Scientist: An arginine sits beside a patch of helical leucines on our target, shikimate dehydrogenase from Pseudomonadota, and a minibinder is modelled against that surface.

The target sequence is MHPLITGNTRIYGLIGDPLRSAKSPMLLNRLFAEAQTDAVCIPMEVGTQGLAEFVKGARAVRNLAGLLVTMPHKQTMLEMVDMLHPTAREVGAINVVRCDPDGRWEGAVFDGLGCVLGMQRKGVSLHGKSVLLVGAGGSGRAIAIAIAAAGARSLIISDLDPQRATDLAQRAGEQGSCTVHAGPADPAGHDIVINATPLGMNPDDPMPIEAERLNPATTVVDIITRAEPTALLLEARARGCKTLDGQPMHVGQALLALRFLGFKEIEHRYSTGL

The starting binder is MKIKFYSDEIKIDIAEIMRLFIKEVEDDDDDDDDDLDDRKEALSGFLQSLEEAAEKAGDDDFAAEMRELKKAFE

Co-folded model of the target and the binder:
């Protein structure tokens, strides 16, 4: 049953390009309906060339209460808000904007904490563990910082640009007791391996790690979201590894984003409606 | 990034989400799956890590809250 939309309804937008496979609007609208909240989430495909004009227009919309932000806008949105939540400042990206009634926009990012929460929820413990993270881009940056703060023993960061991996390792190593270094995409000797690269979105992509070196005791996490498992996850399963796809991270970041947007009670159905 | 210890809002959010996950484990009383034990161990370990980080940061209230939540697994 679709909720009735009136002039009293608060609007939340999901902006990105493309959005065809995005599940957040359906799940969020189901939550609004179940909680009898007079709100709607609207997917809005906005290209990079149109983002600045979109934001200018969106600031005029008095009943716009927030934005969910996905690829390719997470970094550019840093320049488009009035305030940066500490998460956005530390990571250098935004995946959610709260549009306050006084007209101020605050941006946050919950990808990293969401990944940690999703992993713990699914029984993948970070406490005392050795982790390999492949990819020092936007999502990888957020994940590295959150893992280092979550009680991992050690973290190796691998990237095609060695300087990005080294810079991220230094920043993540400042978060606590976790030993963080740049290194190769070699899964041997790690308890957990995380792919945070786009490698695996296409069938012809190379493996992001030396998959032939996987040990069955290793848990393999691939944050790529697809209808079919990625080649990495299929190979990991064939070798006996526990695997996680991108859904636990998606749910974890959504729980944090919902609270950031003012939904103080978290609905059990959203966490299970994956 | 110790984002979860920099703002009171994030600390509150993490605690409430952990309460949700603890309830999920308590309500999912299937006795035929080792996955339940893994979930309990991971959640308990995470709460331990948060307690330790909060103690190092001098946030005694948050450390005590993480300690209280860990009792669900004792």
């Amino acid at each position: 049953m679709h909720p009735l939309i009136t002039g009293n309804t608060r609007i939340y937008g999901l902006i990105g390009d493309p959005l065809r496979s995005a599940k957040s609007p359906m799940l969020l609208n189901r939550l609004f309906a179940e909680a009898q909240t007079d709100a709607v989430c609207i997917p809005m495909e906005v290209g990079t060339q149109g983002l600045a004009e979109f934001v200018k227009g969106a600031r005029a919309v008095r009943n716009l209460a927030g934005l969910l932000v996905t690829m390719p806008h997470k970094q550019t949105m840093l320049e488009m808000v009035d305030m940066l939540h500490p998460t956005a400042r530390e990571v250098g990206a935004i995946n959610v904007v709260r549009c306050d009634p006084d007209g101020r926009w605050e941006g946050a990012v919950f990808d990293g904490l969401g990944c940690v929460l999703g992993m713990q929820r699914k029984g993948v413990s970070l406490h005392g563990k050795s982790v390999l993270l492949v990819g020092a881009g936007g999502s990888g940056r957020a994940i590295a910082i959150a893992i280092a703060a979550a009680g991992a023993r050690s973290l190796i960061i691998s990237d095609l640009d060695p300087q990005r991996a080294t810079d991220l390792a230094q920043r993540a190593g400042e978060q606590g007791s976790c030993t963080v270094h740049a290194g190769p995409a070699d899964p041997a000797g790690h308890d957990i391996v995380i792919n945070a690269t786009p490698l695996g979105m296409n069938p012809d992509d190379p493996m992001p790690i030396e998959a032939e070196r996987l040990n069955p005791a290793t848990t393999v996490v691939d944050i790529i979201t697809r209808a079919e498992p990625t080649a990495l996850l299929l190979e990991a399963r064939a070798r006996g590894c526990k695997t996680l796809d991108g859904q636990p991270m998606h749910v974890g970041q959504a729980l944090l984003a919902l609270r950031f947007l003012g939904f103080k009670e978290i609905e059990h159905r959203y966490s299970t409606g994956l | 990034m110790k984002i979860k210890f920099y703002s009171d809002e994030i600390k509150i959010d993490i605690a409430e989400i952990m309460r949700l996950f603890i309830k999920e484990v308590e309500d999912d009383d299937d006795d035929d799956d080792d996955d339940l034990d893994d979930r309990k161990e991971a959640l308990s370990g995470f709460l331990q890590s948060l307690e330790e980080a909060a103690e190092k940061a001098g946030d005694d209230d948050f450390a005590a809250e993480m300690r209280e939540l860990k009792k669900a697994f004792e």

How does it sit?

Colleague: Its first helix lies against the target's Arg259 and those leucines, and its second runs past Gln120 and His127. All structures and binding effects here are computed, not measured, and may be mistaken. Mutations are always in the binder, and every residue we mention numbered 85 or higher is the target's.

Scientist: In the first helix, Ile10 rests on His85 and Phe110. What does I10V do?

Colleague: It is predicted to be tolerated, with no real gain, so the starting design remains the current lead. Valine only grazes those residues and Leu113, suggesting that close packing here is not essential.

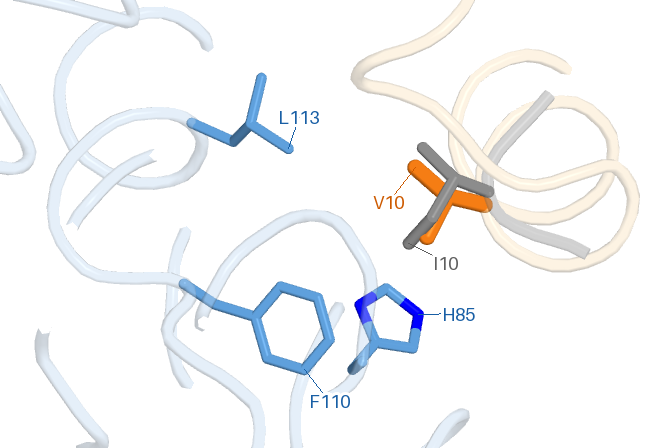
I10V near His85, Phe110 and Leu113, with the old side chain gray, the new one orange and target residues blue. Here and below, any dashes link polar atoms that lie close in one sampled model; the text counts only contacts that most of the models share.

Scientist: What about M1D+I10Q+F21E+K56T? Besides Ile10's contacts, Met1 brushes Ala149 and Gln175, Phe21 covers Leu117, Arg121 and Leu255, and Lys56 hydrogen-bonds to Ser177.

Colleague: That candidate is inferior by the score. Asp1 and Thr56 have no lasting contact, and Gln10 keeps only His85. Glu21 forms a salt bridge with Arg121 but leaves both leucines, while the binder's Arg39 ends up near the like-charged Arg121. Lost hydrophobic cover may outweigh the new bridge, though no mutation is isolated.

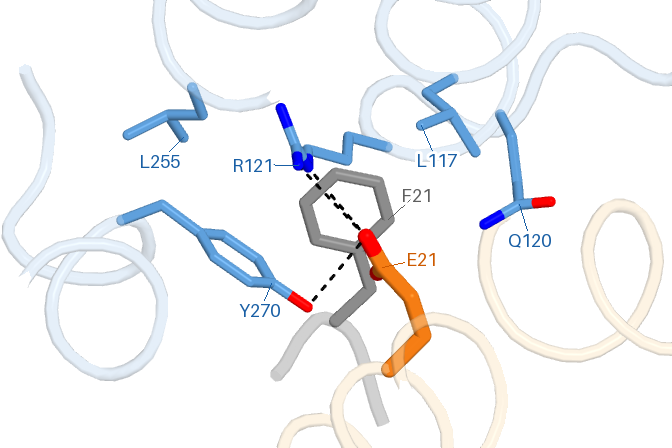
F21E with the target's Leu117, Arg121 and Leu255.

Scientist: Take M1V+D13S+I17H+F46E, again changing the terminal Met1. Asp13 pairs with Arg259, Ile17 nestles against Leu117, Leu255, Leu256 and Arg259, and Phe46 lies on Val116, Gln120 and Ala150.

Colleague: The modelled interface deteriorates severely, leaving no reliable placement for the binder. Putting polar groups on both greasy patches while removing a salt bridge is a plausible cause.

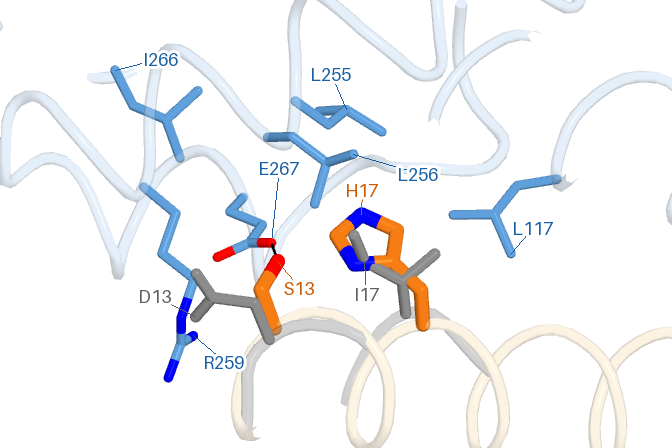
I17H and D13S with the target's Leu117, Leu255, Leu256 and Arg259.

Scientist: Gly45, in the second helix, just skims His127. How does G45N fare?

Colleague: It underperforms badly in silico. Asparagine hydrogen-bonds to Ser125 and leans on His127, but the binder shifts. There may be little room for a side chain in the original arrangement.

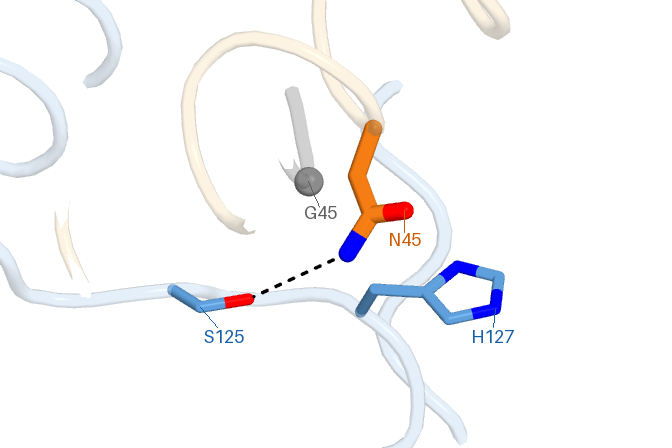
G45N beside the target's Ser125 and His127.

Scientist: A helical turn earlier, Ala42 fits against Gln120, Gly123 and Ser125. And A42R?

Colleague: It is predicted to be highly damaging, and no trustworthy complex emerges. Alanine lets a helix approach closely, and a long, charged arginine probably cannot fit.

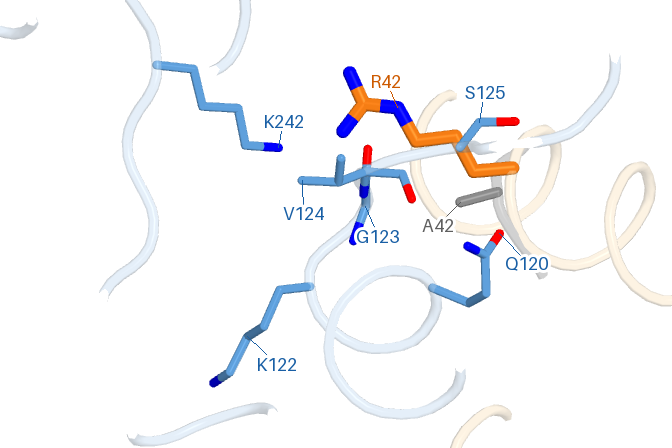
A42R, overlaid on the earlier design's pose, with Gln120, Gly123 and Ser125.

Scientist: Consider I3K+L43F+F46L+Q48I. Ile3 has no regular partner, Leu43 touches Gln120, Phe46 covers its Val116 patch, and Gln48 meets His127.

Colleague: This one is far inferior by the score. Lys3 reaches Pro86, Phe43 adds Arg121, and Leu46 and Ile48 keep the old partners, while Arg39 leaves Lys122 and Gly123. Reshaping the second helix's face may spoil its fit, but the contacts identify no culprit.

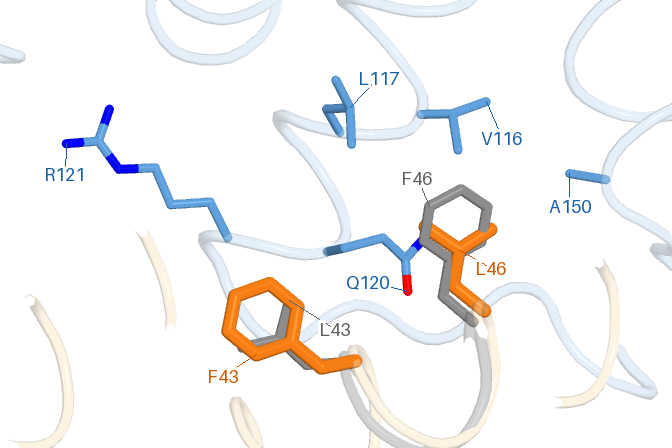
F46L and L43F with the target's Val116, Gln120, Arg121 and Ala150.

Scientist: Glu52, further along that helix, has only glancing contact with His127. What happens with E52N?

Colleague: The modelled interface deteriorates drastically, and the binder's position becomes uncertain. So faint a contact does not explain that, although asparagine does remove a charge and favors helices less than glutamate.

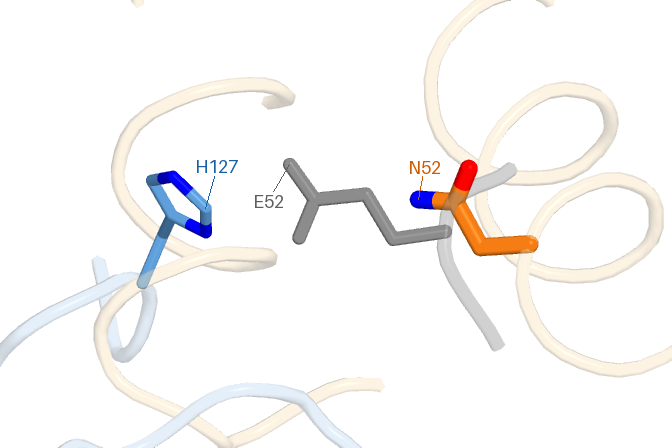
E52N, overlaid on the earlier design's pose, near His127.

Scientist: What about M1D alone, replacing the loop methionine that brushes Ala149 and Gln175?

Colleague: It outperforms the starting design in silico and becomes the current lead. Asp1 holds no stable target contact, so the contacts do not explain the gain. It does suggest that the earlier candidate containing M1D suffered from its other mutations.

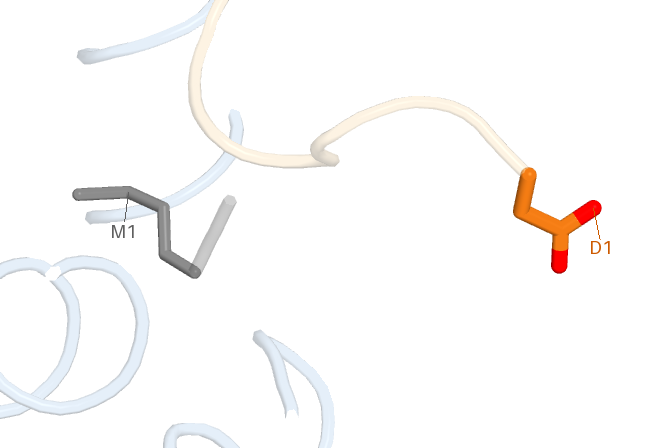
M1D with the two binders superimposed and no target residue close enough to draw.

Scientist: On that background comes D13P+E24D+A42L+E52D. Asp13 bridges to Arg259, Glu24 bridges to Arg121 and hydrogen-bonds to Ser271, Ala42 sits against Gly123 and its neighbors, and Glu52 skims His127.

Colleague: The combination is predicted to be very damaging, with no dependable binding arrangement. Proline can disrupt the first helix, the aspartates have shorter reach, and leucine may crowd position 42 as arginine seemed to. Any of these could contribute.

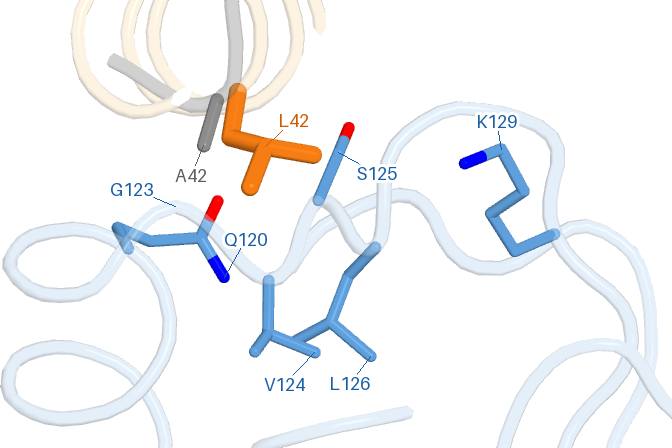
A42L, overlaid on the earlier design's pose, with Gln120, Gly123 and Ser125.

Scientist: How about Y6F+E16R+E24H+F46Y? Tyr6, in the opening loop, rests on Leu113, Glu16 lies against Arg259, Glu24 pairs with Arg121, and Phe46 covers Val116, Gln120 and Ala150.

Colleague: It underperforms the current lead by a wide margin in silico. Phe6 and Tyr46 keep the same partners. Arg16, however, puts positive charge beside Arg259, and His24 gives up the salt bridge to lie on Ser271 and Thr272. Poorer charge matching is the likeliest explanation.

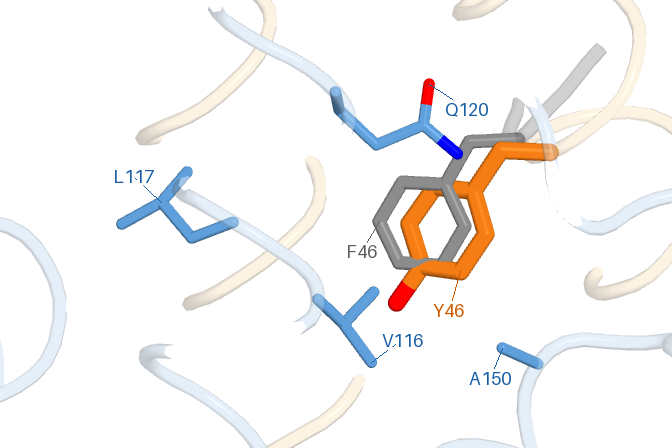
F46Y with the target's Val116, Leu117, Gln120 and Ala150.

Scientist: Ile14, in the first helix, makes only light contact with Leu113. What does I14M give?

Colleague: A design much inferior by the score. Methionine reaches Leu117, and Glu16 gains a salt bridge with Arg259, so the contacts leave the loss unexplained. Perhaps isoleucine's shape supports the binder's own packing.

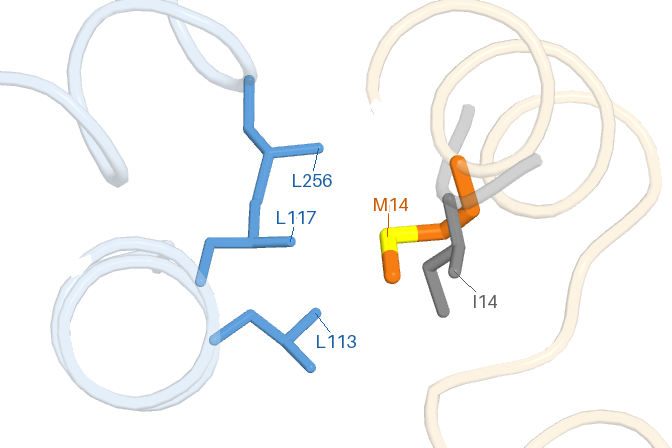
I14M among the target's Leu113, Leu117 and Leu256.

Scientist: Then there is I10L+E24K+R39F+L43M. Ile10 touches His85 and Phe110, Glu24 pairs with Arg121, Arg39 lies along Lys122 and Gly123, and Leu43 meets Gln120.

Colleague: The modelled interface deteriorates sharply, and no convincing complex forms. Lys24 would face Arg121 with a like charge, which is one suspect, but the second helix changes too.

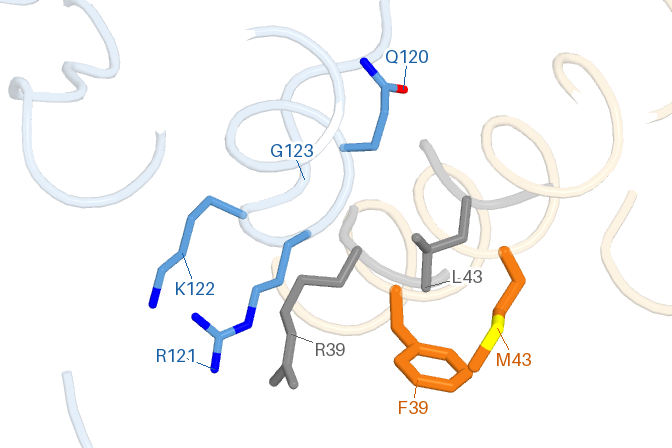
R39F and L43M, overlaid on the earlier design's pose, with the target's Gln120 through Gly123.

Scientist: And F5V+E41H+F46I+Q48Y? The loop's Phe5 lies on Glu90 and Ile145, Glu41 grazes Ser125, Phe46 occupies the Val116 patch, and Gln48 touches His127.

Colleague: These mutations are predicted to be severely damaging together, and the binder cannot be placed with confidence. Swapping both aromatic rings for smaller, branched side chains may leave hydrophobic surfaces underfilled.

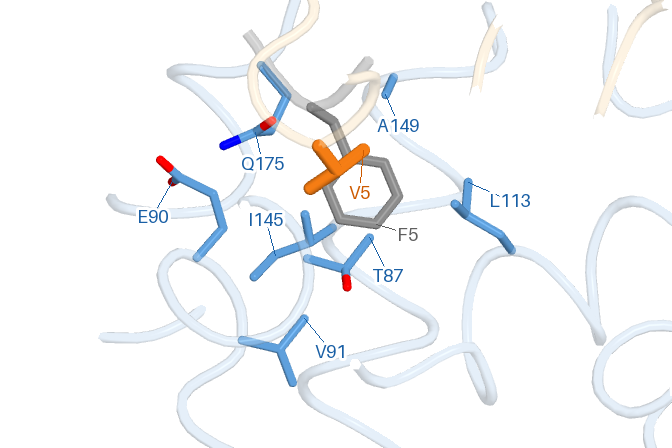
F5V with the target's Glu90, Leu113 and Ile145.

Scientist: What of S7D+I17M+D35N+F46L? Ser7 skims His85 and Pro86, Asp35 has no consistent partner, Ile17 sits in the leucine patch, and Phe46 lies over Val116.

Colleague: It underperforms heavily in silico, again without a credible placement. The central hydrophobic residue of each helix changes, and merely staying hydrophobic may not preserve their fit. Their separate effects are unknown.

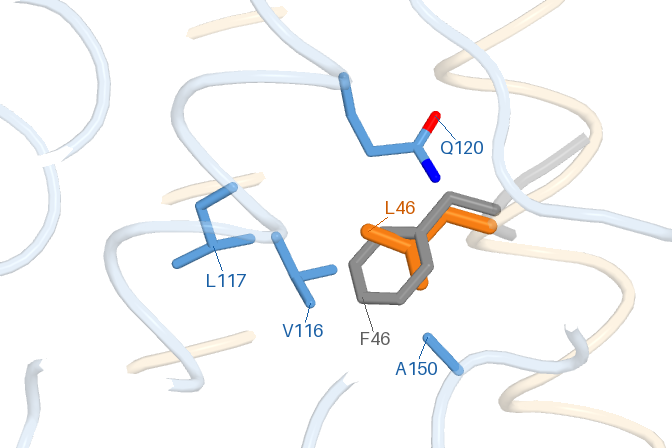
F46L with the target's Val116, Leu117, Gln120 and Ala150.

Scientist: Consider K2P+K4S+I10L+F46Y. In the current lead, Lys2 has no lasting contact, Lys4 brushes Gln175, Ile10 meets His85 and Phe110, and Phe46 covers Val116, Gln120 and Ala150.

Colleague: The modelled interface improves, making this the current lead. Pro2 grazes Ala149 and Gln175, Ser4 sits free, Leu10 trades Phe110 for Leu113, and Tyr46 keeps the ring's partners. The binder's Glu9 also gains a salt bridge with Arg98. Shedding lysines may suit this arginine-rich site, but no mutation can take the credit. I10L and F46Y each appeared in a poorer candidate, so their companions evidently matter.

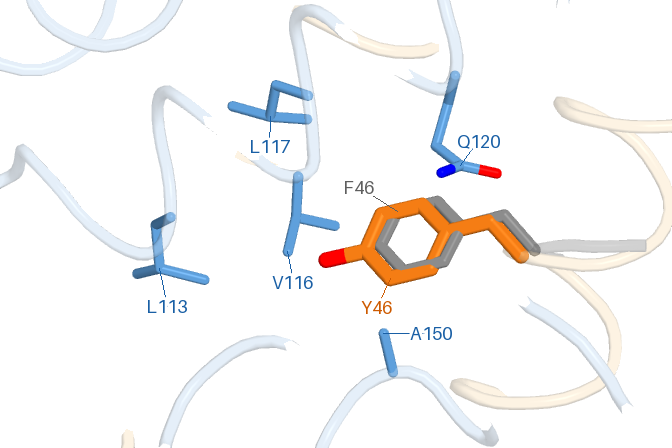
F46Y with the target's Leu113, Val116, Gln120 and Ala150.

Scientist: Glu24 still forms its salt bridge with Arg121. How does E24F compare?

Colleague: It is inferior by the score, so glutamate stays. The ring settles on His268, which apparently does not make up for the lost charge pair.

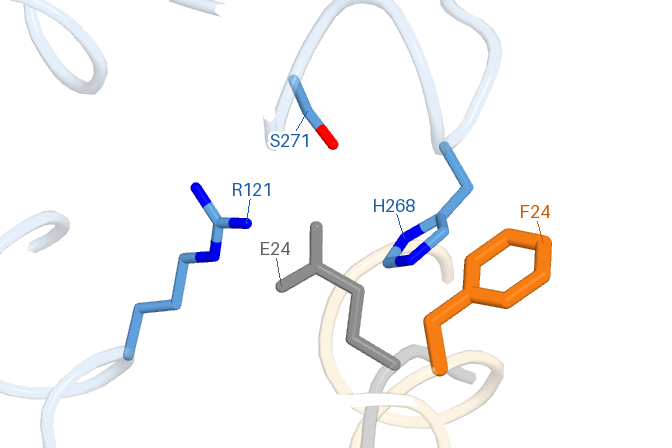
E24F with the target's Arg121, His268 and Ser271.

Scientist: Which design comes out best overall?

Colleague: The one carrying M1D+K2P+K4S+I10L+F46Y. It is superior to the start by the score, and its interface is confidently predicted.

Its sequence is DPISFYSDELKIDIAEIMRLFIKEVEDDDDDDDDDLDDRKEALSGYLQSLEEAAEKAGDDDFAAEMRELKKAFE

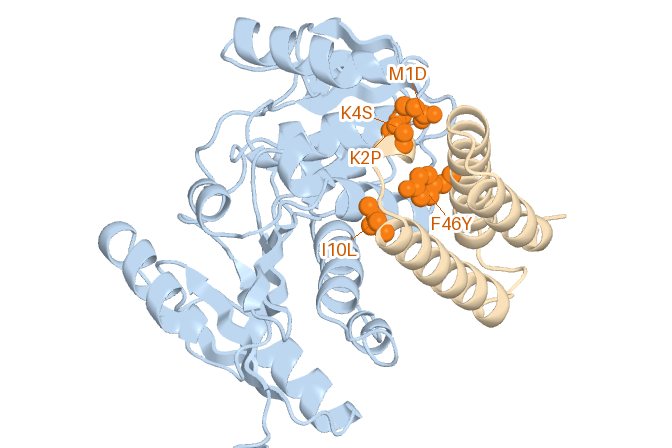
The whole final complex, with the target pale blue, the binder pale orange and side chains that differ from the start as orange spheres.

Scientist: So what does this target want from a binder?

Colleague: The predictions favor hydrophobic packing flanked by acidic side chains. On the binder's first helix, Ile17 and Phe21 cover the patch around Leu117 and Leu255, while Glu9, Asp13 and Glu24 pair with Arg98, Arg259 and Arg121 respectively. Position 10 accommodates valine, isoleucine or, in the right company, leucine. On the second helix, they favor an aromatic ring at 46 over Val116 and Ala150, tiny residues at 42 and 45, and Ser49 hydrogen-bonding to His127 and the backbone of Ala150. The preferences at 17, 21 and 46 rest on combined mutations, so they are less certain.

The predictions argue against bulk at 42 or 45, polar groups on the hydrophobic patches, positive charge facing the target's arginines, and giving up Glu24's salt bridge. They also favor keeping Ile14 and Glu52, although both hardly touch the target.